# Side-chain swaps in a nanobody against acyl carrier protein

The target was a bacterial acyl carrier protein.

Target sequence: MFERLLKIIKETMPDADVSDADENSRLIEDLGFDSIGLMMLAMALEDEFGVRFTNSINFVTVKDVINYLEKHATK

Starting nanobody, numbered sequentially along the chain: QVQLQESGGGLVQPGGSLRLSCAASGLPVSGNDVSWYRQAPGKERELVATTFGRDGSTQYADSVKGRFTISRDNAKNTVSLQMNSLKPEDTAVYYCNLLRIYRGAWSMYWGQGTQVTVSS

Predicted starting complex, target first:
């Protein structure tokens, strides 16, 4: 799961420094996503994992996204 | 519970106009990024327009520049998309999206979609 997610992060934000990324990396503060980047990431993840991001979830870290994907992915 | 509800879709002739509306509940549109996306059958979702919450600036896909206008009404808690000079290529389901970034966290919300059909 982490490696699939990391690949999509790199594709979405080619300028991101992911060399030291782990599950505790913060998408905004550590990896540098802005609003457009987050939108592109979310769309790519929805297509890759067969999920839909929905309300009430506050994502901060890569682990938060992995936990959501593990619970909801259909692919 | 945050909900986004799109309205205003329908069937229109080429050259016609429609005005889409996205009504938000549970969160304000003020201060948050609100975007319109569209997806035609068999195609990827495409960004159409965004109004940014930080400064109110807007961004448009090249394919709609000069024809579509995004606007927000903070008092009504809505975002609208005025679509003029519609073409058959504009046929798609249109989705409203709200992105909230707060204290280093992000949350994303999608509406159910509204169908726009431009038929010659």
């Amino acid at each position: 799961m982490f490696e699939r997610l990391l690949k999509i992060i790199k594709e979405t934000m080619p300028d991101a420094d992911v060399s030291d990324a782990d599950e505790n990396s913060r998408l905004i503060e550590d990896l540098g996503f802005d609003s457009i980047g987050l939108m592109m990431l979310a769309m790519a993840l929805e297509d890759e994992f067969g999920v839909r991001f929905t309300n009430s979830i506050n994502f901060v870290t890569v682990k938060d996204v992995i936990n959501y994907l593990e619970k909801h992915a259909t692919k | 519970q945050v909900q986004l509800q799109e309205s205003g879709g329908g069937l229109v002739q080429p050259g016609g106009s429609l005005r889409l509306s996205c009504a938000a509940s549970g969160l304000p549109v003020s201060g948050n990024d609100v975007s319109w996306y569209r997806q035609a059958p068999g195609k990827e979702r495409e960004l159409v327009a965004t109004t940014f919450g930080r400064d109110g600036s807007t961004q448009y896909a090249d394919s709609v520049k000069g024809r579509f206008t995004i606007s927000r009404d903070n008092a009504k808690n809505t975002v609208s998309l005025q679509m003029n000079s519609l073409k058959p290529e504009d046929t798609a389901v249109y989705y409203c999206n709200l992105l909230r970034i707060y204290r280093g966290a992000w949350s994303m919300y999608w509406g159910q979609g509204t169908q726009v059909t431009v038929s010659s």

All structures here, and all gains, losses and ties, were computed rather than measured.

## F to Y at position 52, A to L at position 105

This design ranked worse than the starting nanobody, the first baseline. Originally, F52 in the binder's CDR2 loop lay against target I36, and A105 in CDR3 against target N58. The swaps added a hydroxyl to the first and bulk to the second, but the complex could not be placed reliably, so neither could be singled out.

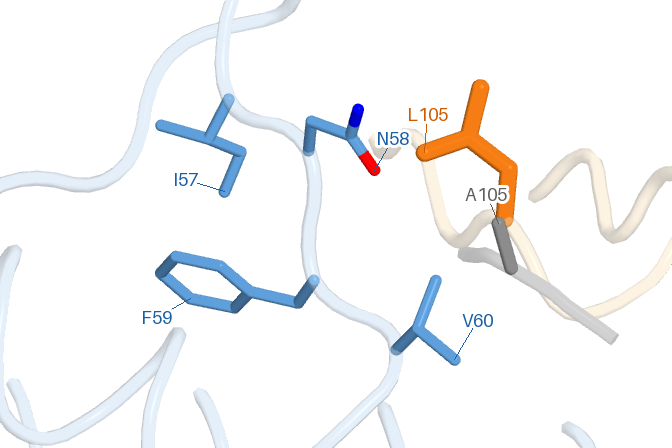
A to L at position 105 near target N58 and F59, with the old side chain gray, the new one orange and target residues blue. Each close-up shows one of several predicted models, with close polar atoms joined by dashes; the discussion ignores those that don't recur across predictions.

## A to G at position 105, Y to L at position 109

Computed binding went down with these CDR3 swaps. A105 had touched target N58, and Y109 target N55. Glycine removed a methyl group and leucine replaced an aromatic ring, so both contacts may have suffered, although the new arrangement was uncertain.

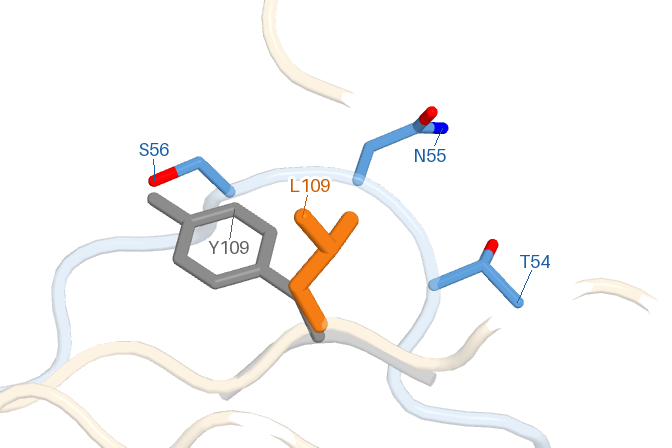
Y to L at position 109, with target T54, N55 and S56.

## A to P at position 105, S to D at position 107

The pair came out far behind in the prediction. Both original residues had met target N58, with S107 supplying a hydrogen bond. No dependable structure emerged, but proline restricts the backbone and aspartate is costly to bury, and either could have disturbed this stretch of CDR3.

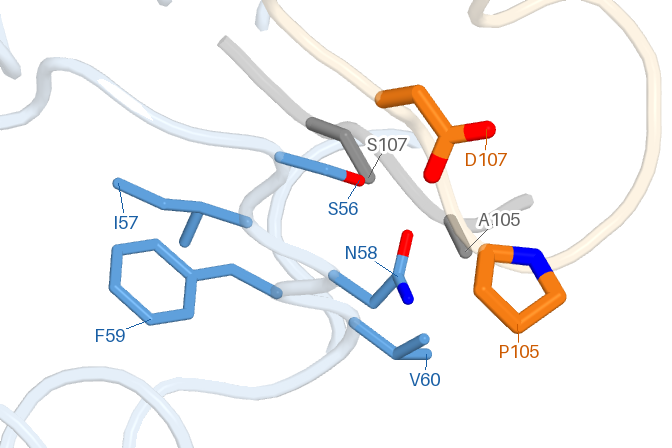
A to P at position 105 and S to D at position 107, along target S56 to V60.

## Y to V at position 109

Valine left computed binding about level. The tyrosine had rested on target N55, whereas the smaller side chain only grazed target F53, T54 and S56. Tyrosine apparently offered little net advantage here, but it stayed in the baseline.

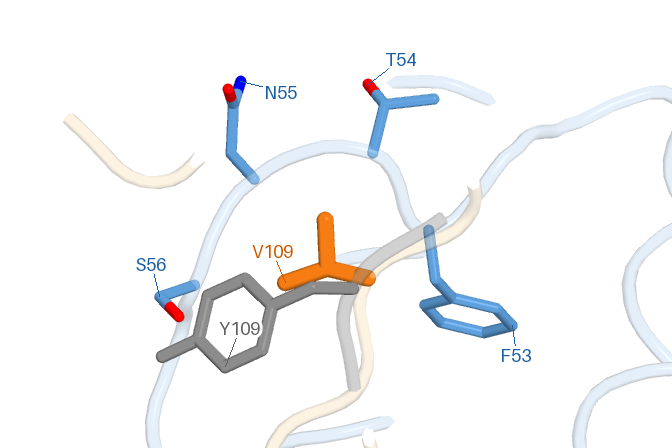
Y to V at position 109, beside target F53 to S56.

## N to W at position 97

This CDR3 swap ranked about the same as the baseline and was not kept. N97 had lacked a steady partner, while tryptophan reached M39, A42 and M43 on a target helix. Other contacts appeared too, but binder I101 left target S35, and binder W110 lost its hydrogen bond to target E46. The gains and losses may have cancelled.

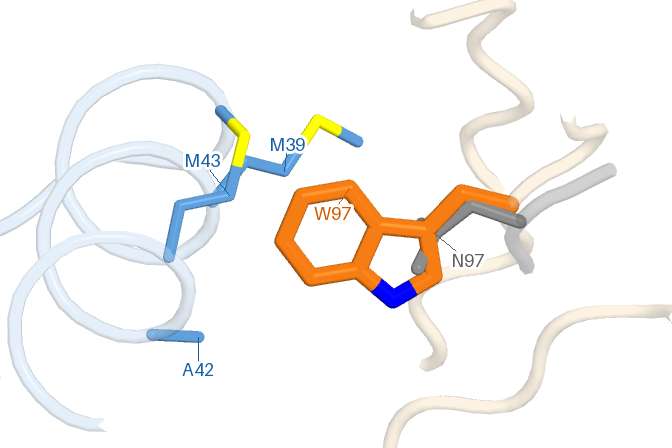
N to W at position 97, with target M39, A42 and M43.

## N to A at position 97

The prediction hardly moved, and N97 remained. Alanine, like asparagine, made no lasting contact with the target. Elsewhere, binder S35 met target M39 and binder W106 met target A42, without evident benefit. Position 97 seemed to tolerate very different sizes.

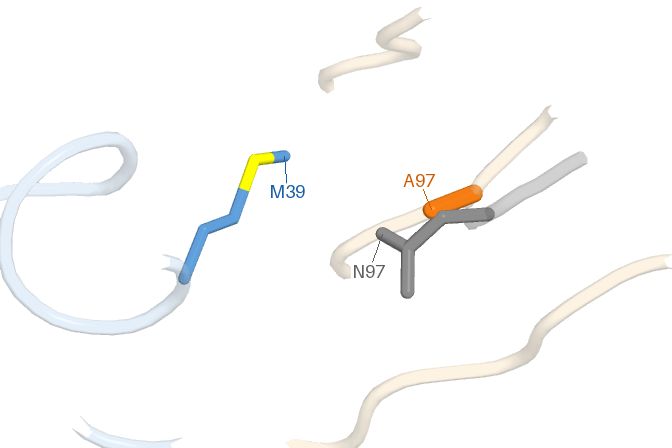
N to A at position 97, with target M39.

## A to T at position 105

Threonine was predicted to weaken binding. It replaced the small methyl that had sat against target N58 with a branched, polar side chain. Crowding or a changed backbone preference was plausible, though there was no trustworthy placement to confirm either. Made alone, this swap showed that position 105 itself was sensitive.

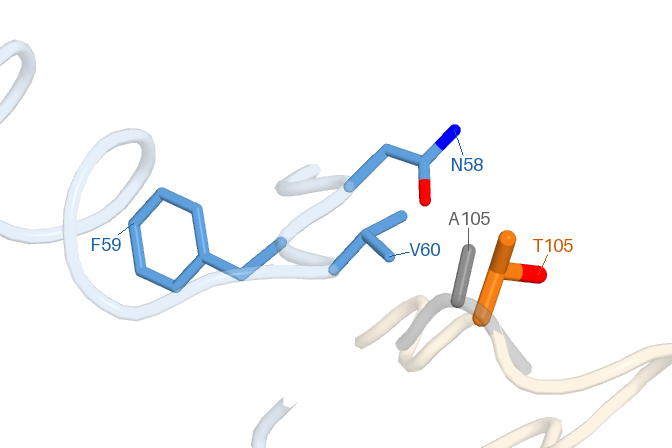
A to T at position 105, near target N58, F59 and V60.

## F to D at position 52, M to F at position 108

Together these swaps were predicted to destabilize the complex. Binder F52 had covered target I36, and M108 had lain against target M39 and A42. The new contacts were unresolved. A charge beside isoleucine might have been unfavorable, as might a rigid ring where flexible methionine had fitted.

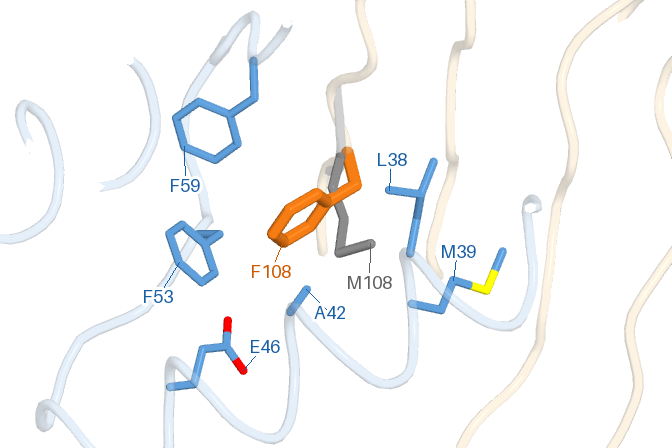
M to F at position 108, with target residues including M39, A42 and F53.

## Y to F at position 109

Phenylalanine ranked better, and this design became the baseline. The ring kept its contact with target N55 and also settled against target S56. Since only a hydroxyl was removed, the likely explanation was that the plain ring fitted this target loop more comfortably.

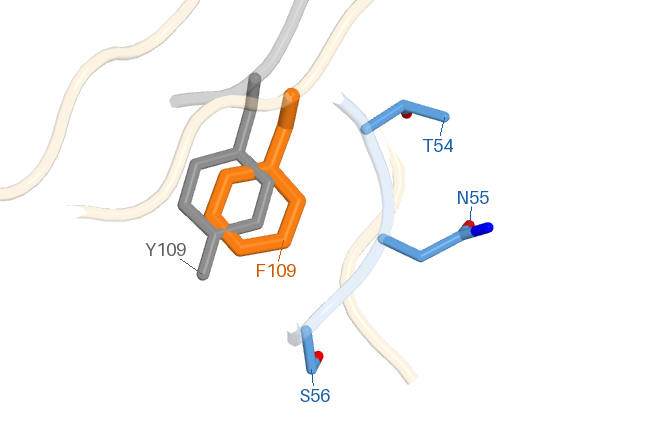
Y to F at position 109, beside target T54, N55 and S56.

## M to G at position 108, F to Y at position 109

Computed binding fell sharply. In the baseline, M108 had packed against target A42 and F53, and F109 against target N55 and S56. Restoring tyrosine undid the previous gain, and glycine probably added to the damage by leaving a hydrophobic patch uncovered. The modelled geometry was too uncertain to check this.

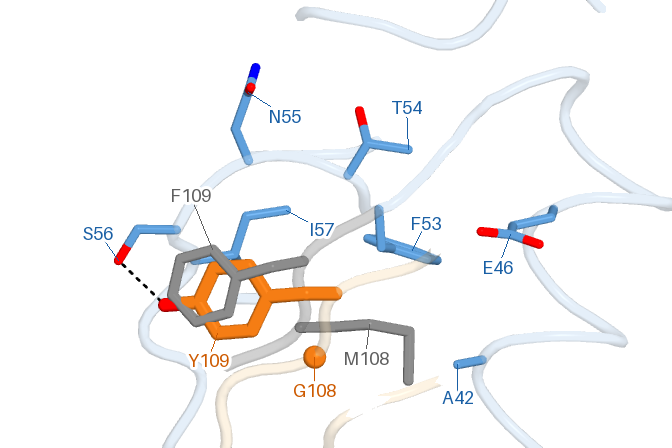
M to G at position 108 and F to Y at position 109, with target residues including A42, F53 and N55.

## P to A at position 28, D to N at position 33

These CDR1 swaps came out far ahead in the prediction, and both were carried forward. Binder position 28 had no steady target contact before or after, and N33 kept the hydrogen bond that D33 had made to target S35. Binder L47 gained contact with target M39, and M108 with target M43.

Removing a negative charge may have helped against this acidic target, or removing proline may have relaxed the loop. Neither swap was tested alone, so the credit belonged to the pair.

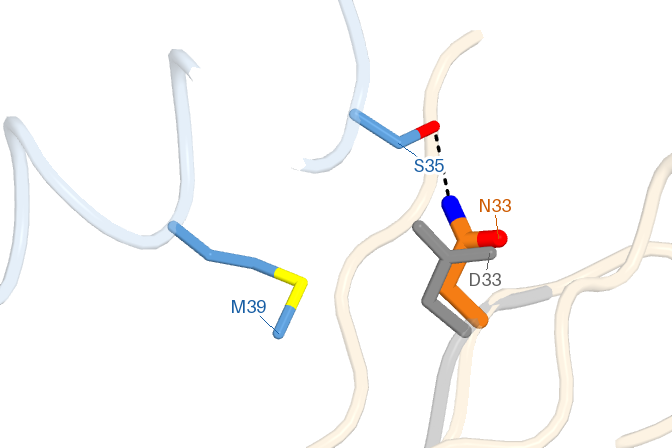
D to N at position 33, with target S35 and M39.

## I to H at position 101, G to W at position 104, W to M at position 106

The triple swap ranked far worse. I101 had contacted target S35 and L38, while G104 only skimmed the surface. W106 had nestled among target L27, L38, F53 and F59, with a backbone hydrogen bond to that last residue. Losing its broad ring was a plausible cause, but with three changes and no reliable structure the blame could not be assigned.

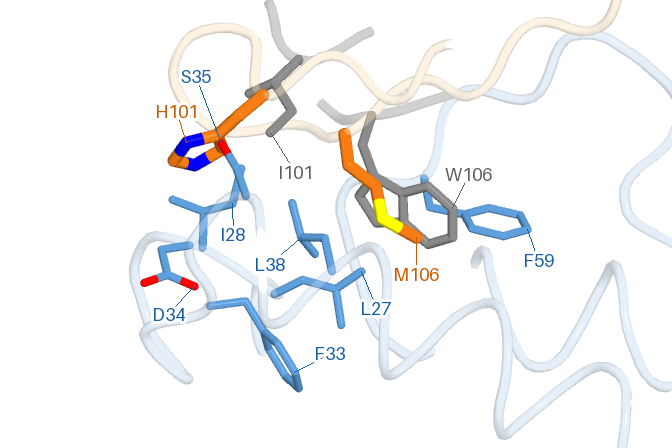
W to M at position 106 and I to H at position 101, with target residues including L27, S35, L38 and F59.

## F to L at position 52, T to L at position 58, Q to I at position 59

Computed binding went up, and all three CDR2 swaps entered the baseline. Binder F52 had pressed on target S35 and I36, whereas L52 merely brushed the serine. Binder I59 now packed against target I36, which glutamine had hardly reached. Binder position 58 had no steady contact in either form. Hydrophobic cover for I36 thus seemed to pass from position 52 to 59, although each swap's share was unknown.

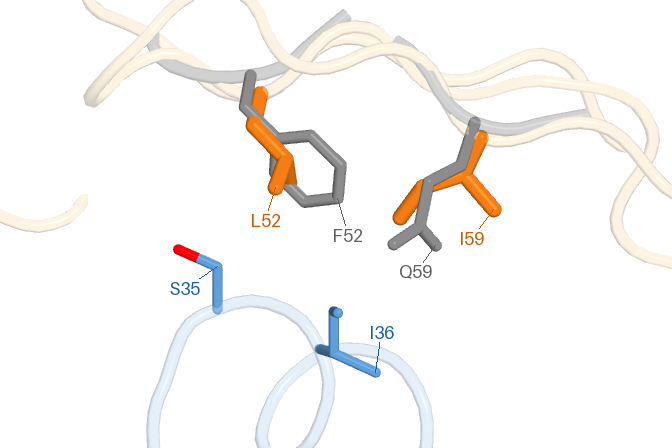
F to L at position 52 and Q to I at position 59, with target S35 and I36.

## G to L at position 104, F to Y at position 109

This design was predicted to weaken binding greatly. L104 leaned on target E29, which glycine had scarcely touched, and Y109 kept target N55 but lost S56. Tyrosine had already ranked below phenylalanine. Leucine may have added a penalty by placing a greasy group against a charge, or by limiting how the loop could turn.

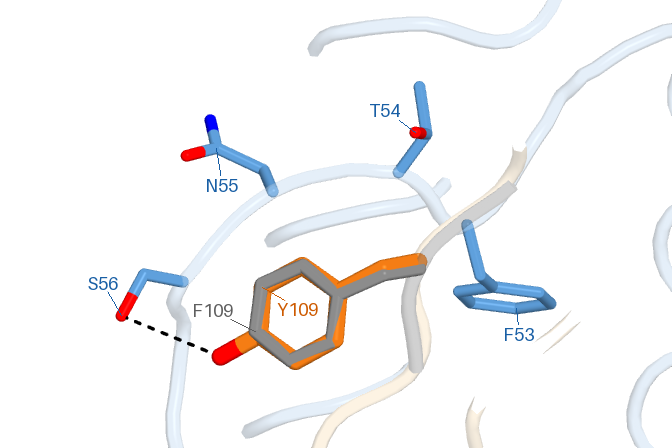
F to Y at position 109, beside target F53 to S56.

## A to V at position 105, W to D at position 106, S to M at position 107

The prediction put this design far behind. The binder shifted: V105 reached target L38 and I57 and took over the backbone bond to target F59. D106 bonded to the backbone of target S56 to N58 but replaced none of the tryptophan's hydrophobic packing. M107 lay on target S56, and binder N33 lost its hydrogen bond to target S35. New backbone bonds apparently could not make up for the lost arrangement.

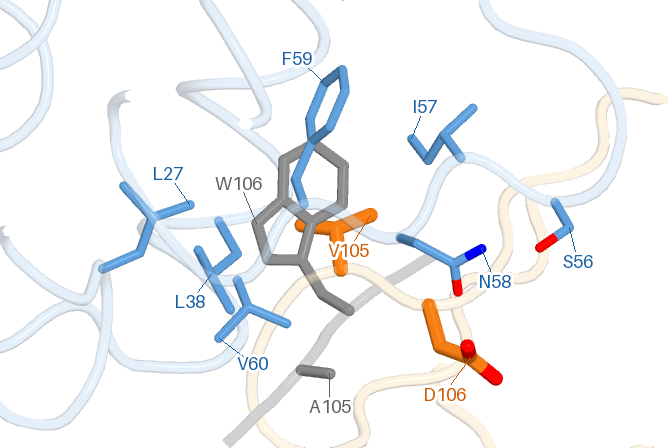
W to D at position 106 and A to V at position 105, with target L27, L38 and S56 to V60.

## W to F at position 106, M to H at position 108, F to A at position 109

A large drop in computed binding followed. The original residues had together covered target L27, L38, A42, M43 and much of the loop from F53 to F59. The swaps shrank one ring, made position 108 more polar and deleted another ring. Lost packing was a reasonable guess, since no convincing binding mode was found.

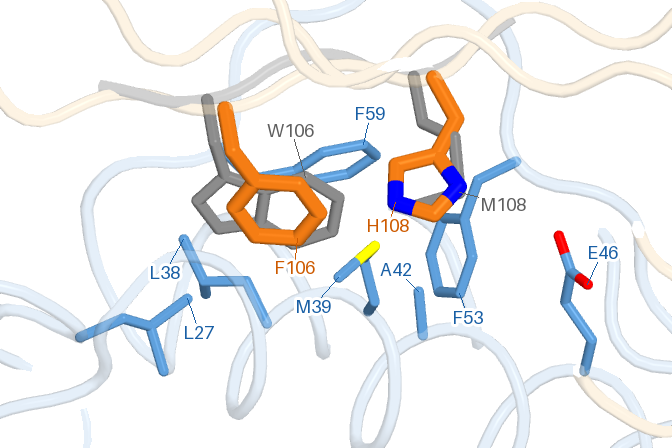
W to F at position 106 and M to H at position 108, with target residues including L38, A42, F53 and F59.

## L to N at position 99, F to M at position 109

These swaps were predicted to destabilize the complex severely. N99 traded leucine's packing on target S35 for a hydrogen bond to its backbone, while M109 lost target N55 and barely reached S56. Despite some gains elsewhere, binder R45 lost its salt bridge to target D47, and binder I59 left target I36. The new hydrogen bond probably did not repay these losses.

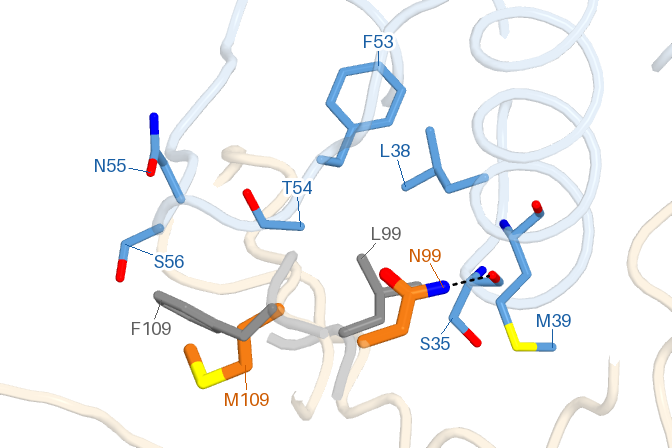
L to N at position 99 and F to M at position 109, with target residues including S35, N55 and S56.

## T to M at position 50, M to Q at position 108

The design ranked far below the baseline. Position 50 in CDR2 touched target M39 with either side chain. Q108 kept target F53 but lost A42 and M43, and its backbone bond moved from target N55 to S56. Binder W110 also lost packing against target M43 and E46. A polar amide may have suited this hydrophobic patch poorly, though added bulk at position 50 could also have mattered.

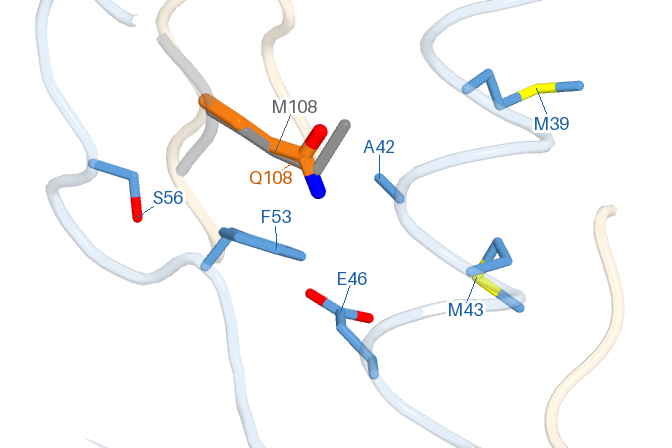
M to Q at position 108, with target residues including A42, M43, F53 and S56.

## The best design and what this target favored

The best design ranked far better than the start. It carried P to A at position 28, D to N at position 33, F to L at position 52, T to L at position 58, Q to I at position 59 and Y to F at position 109.

Final sequence: QVQLQESGGGLVQPGGSLRLSCAASGLAVSGNNVSWYRQAPGKERELVATTLGRDGSLIYADSVKGRFTISRDNAKNTVSLQMNSLKPEDTAVYYCNLLRIYRGAWSMFWGQGTQVTVSS

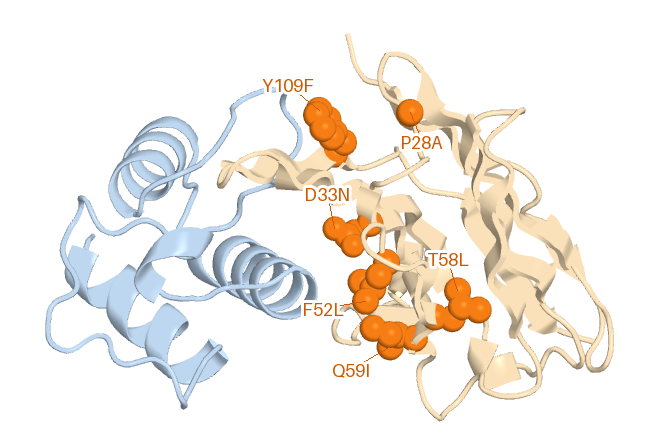
The final complex, with the target pale blue, the binder pale orange and side chains that differ from the start as orange spheres.

The predictions favored a hydrophobic CDR3 laid across the target's helical face and neighboring loop. In the confidently modelled final interface, the large ring of W106 covered target L27, L38, F53 and F59, and flexible M108 met target A42, M43 and F53. Both also hydrogen-bonded to the loop's backbone. Every design replacing either fell behind, though always with other swaps present. Single swaps supported phenylalanine over tyrosine at 109, and small alanine over threonine at 105.

Around this core, the favored design offered neutral N33 to target S35, aliphatic I59 to target I36, and L99 and I101 to the same end of that helix. Framework residues contributed too: Y37 and L47 covered the target's helix methionines, R45 formed salt bridges with target E46 and D47, and W110 hydrogen-bonded to E46.

The predictions disfavored combinations that put polar or smaller residues at 99, 101, 106 or 108, or bulkier ones at 104 or 105. Simply adding contacts, as tryptophan did at position 97, brought no computed gain.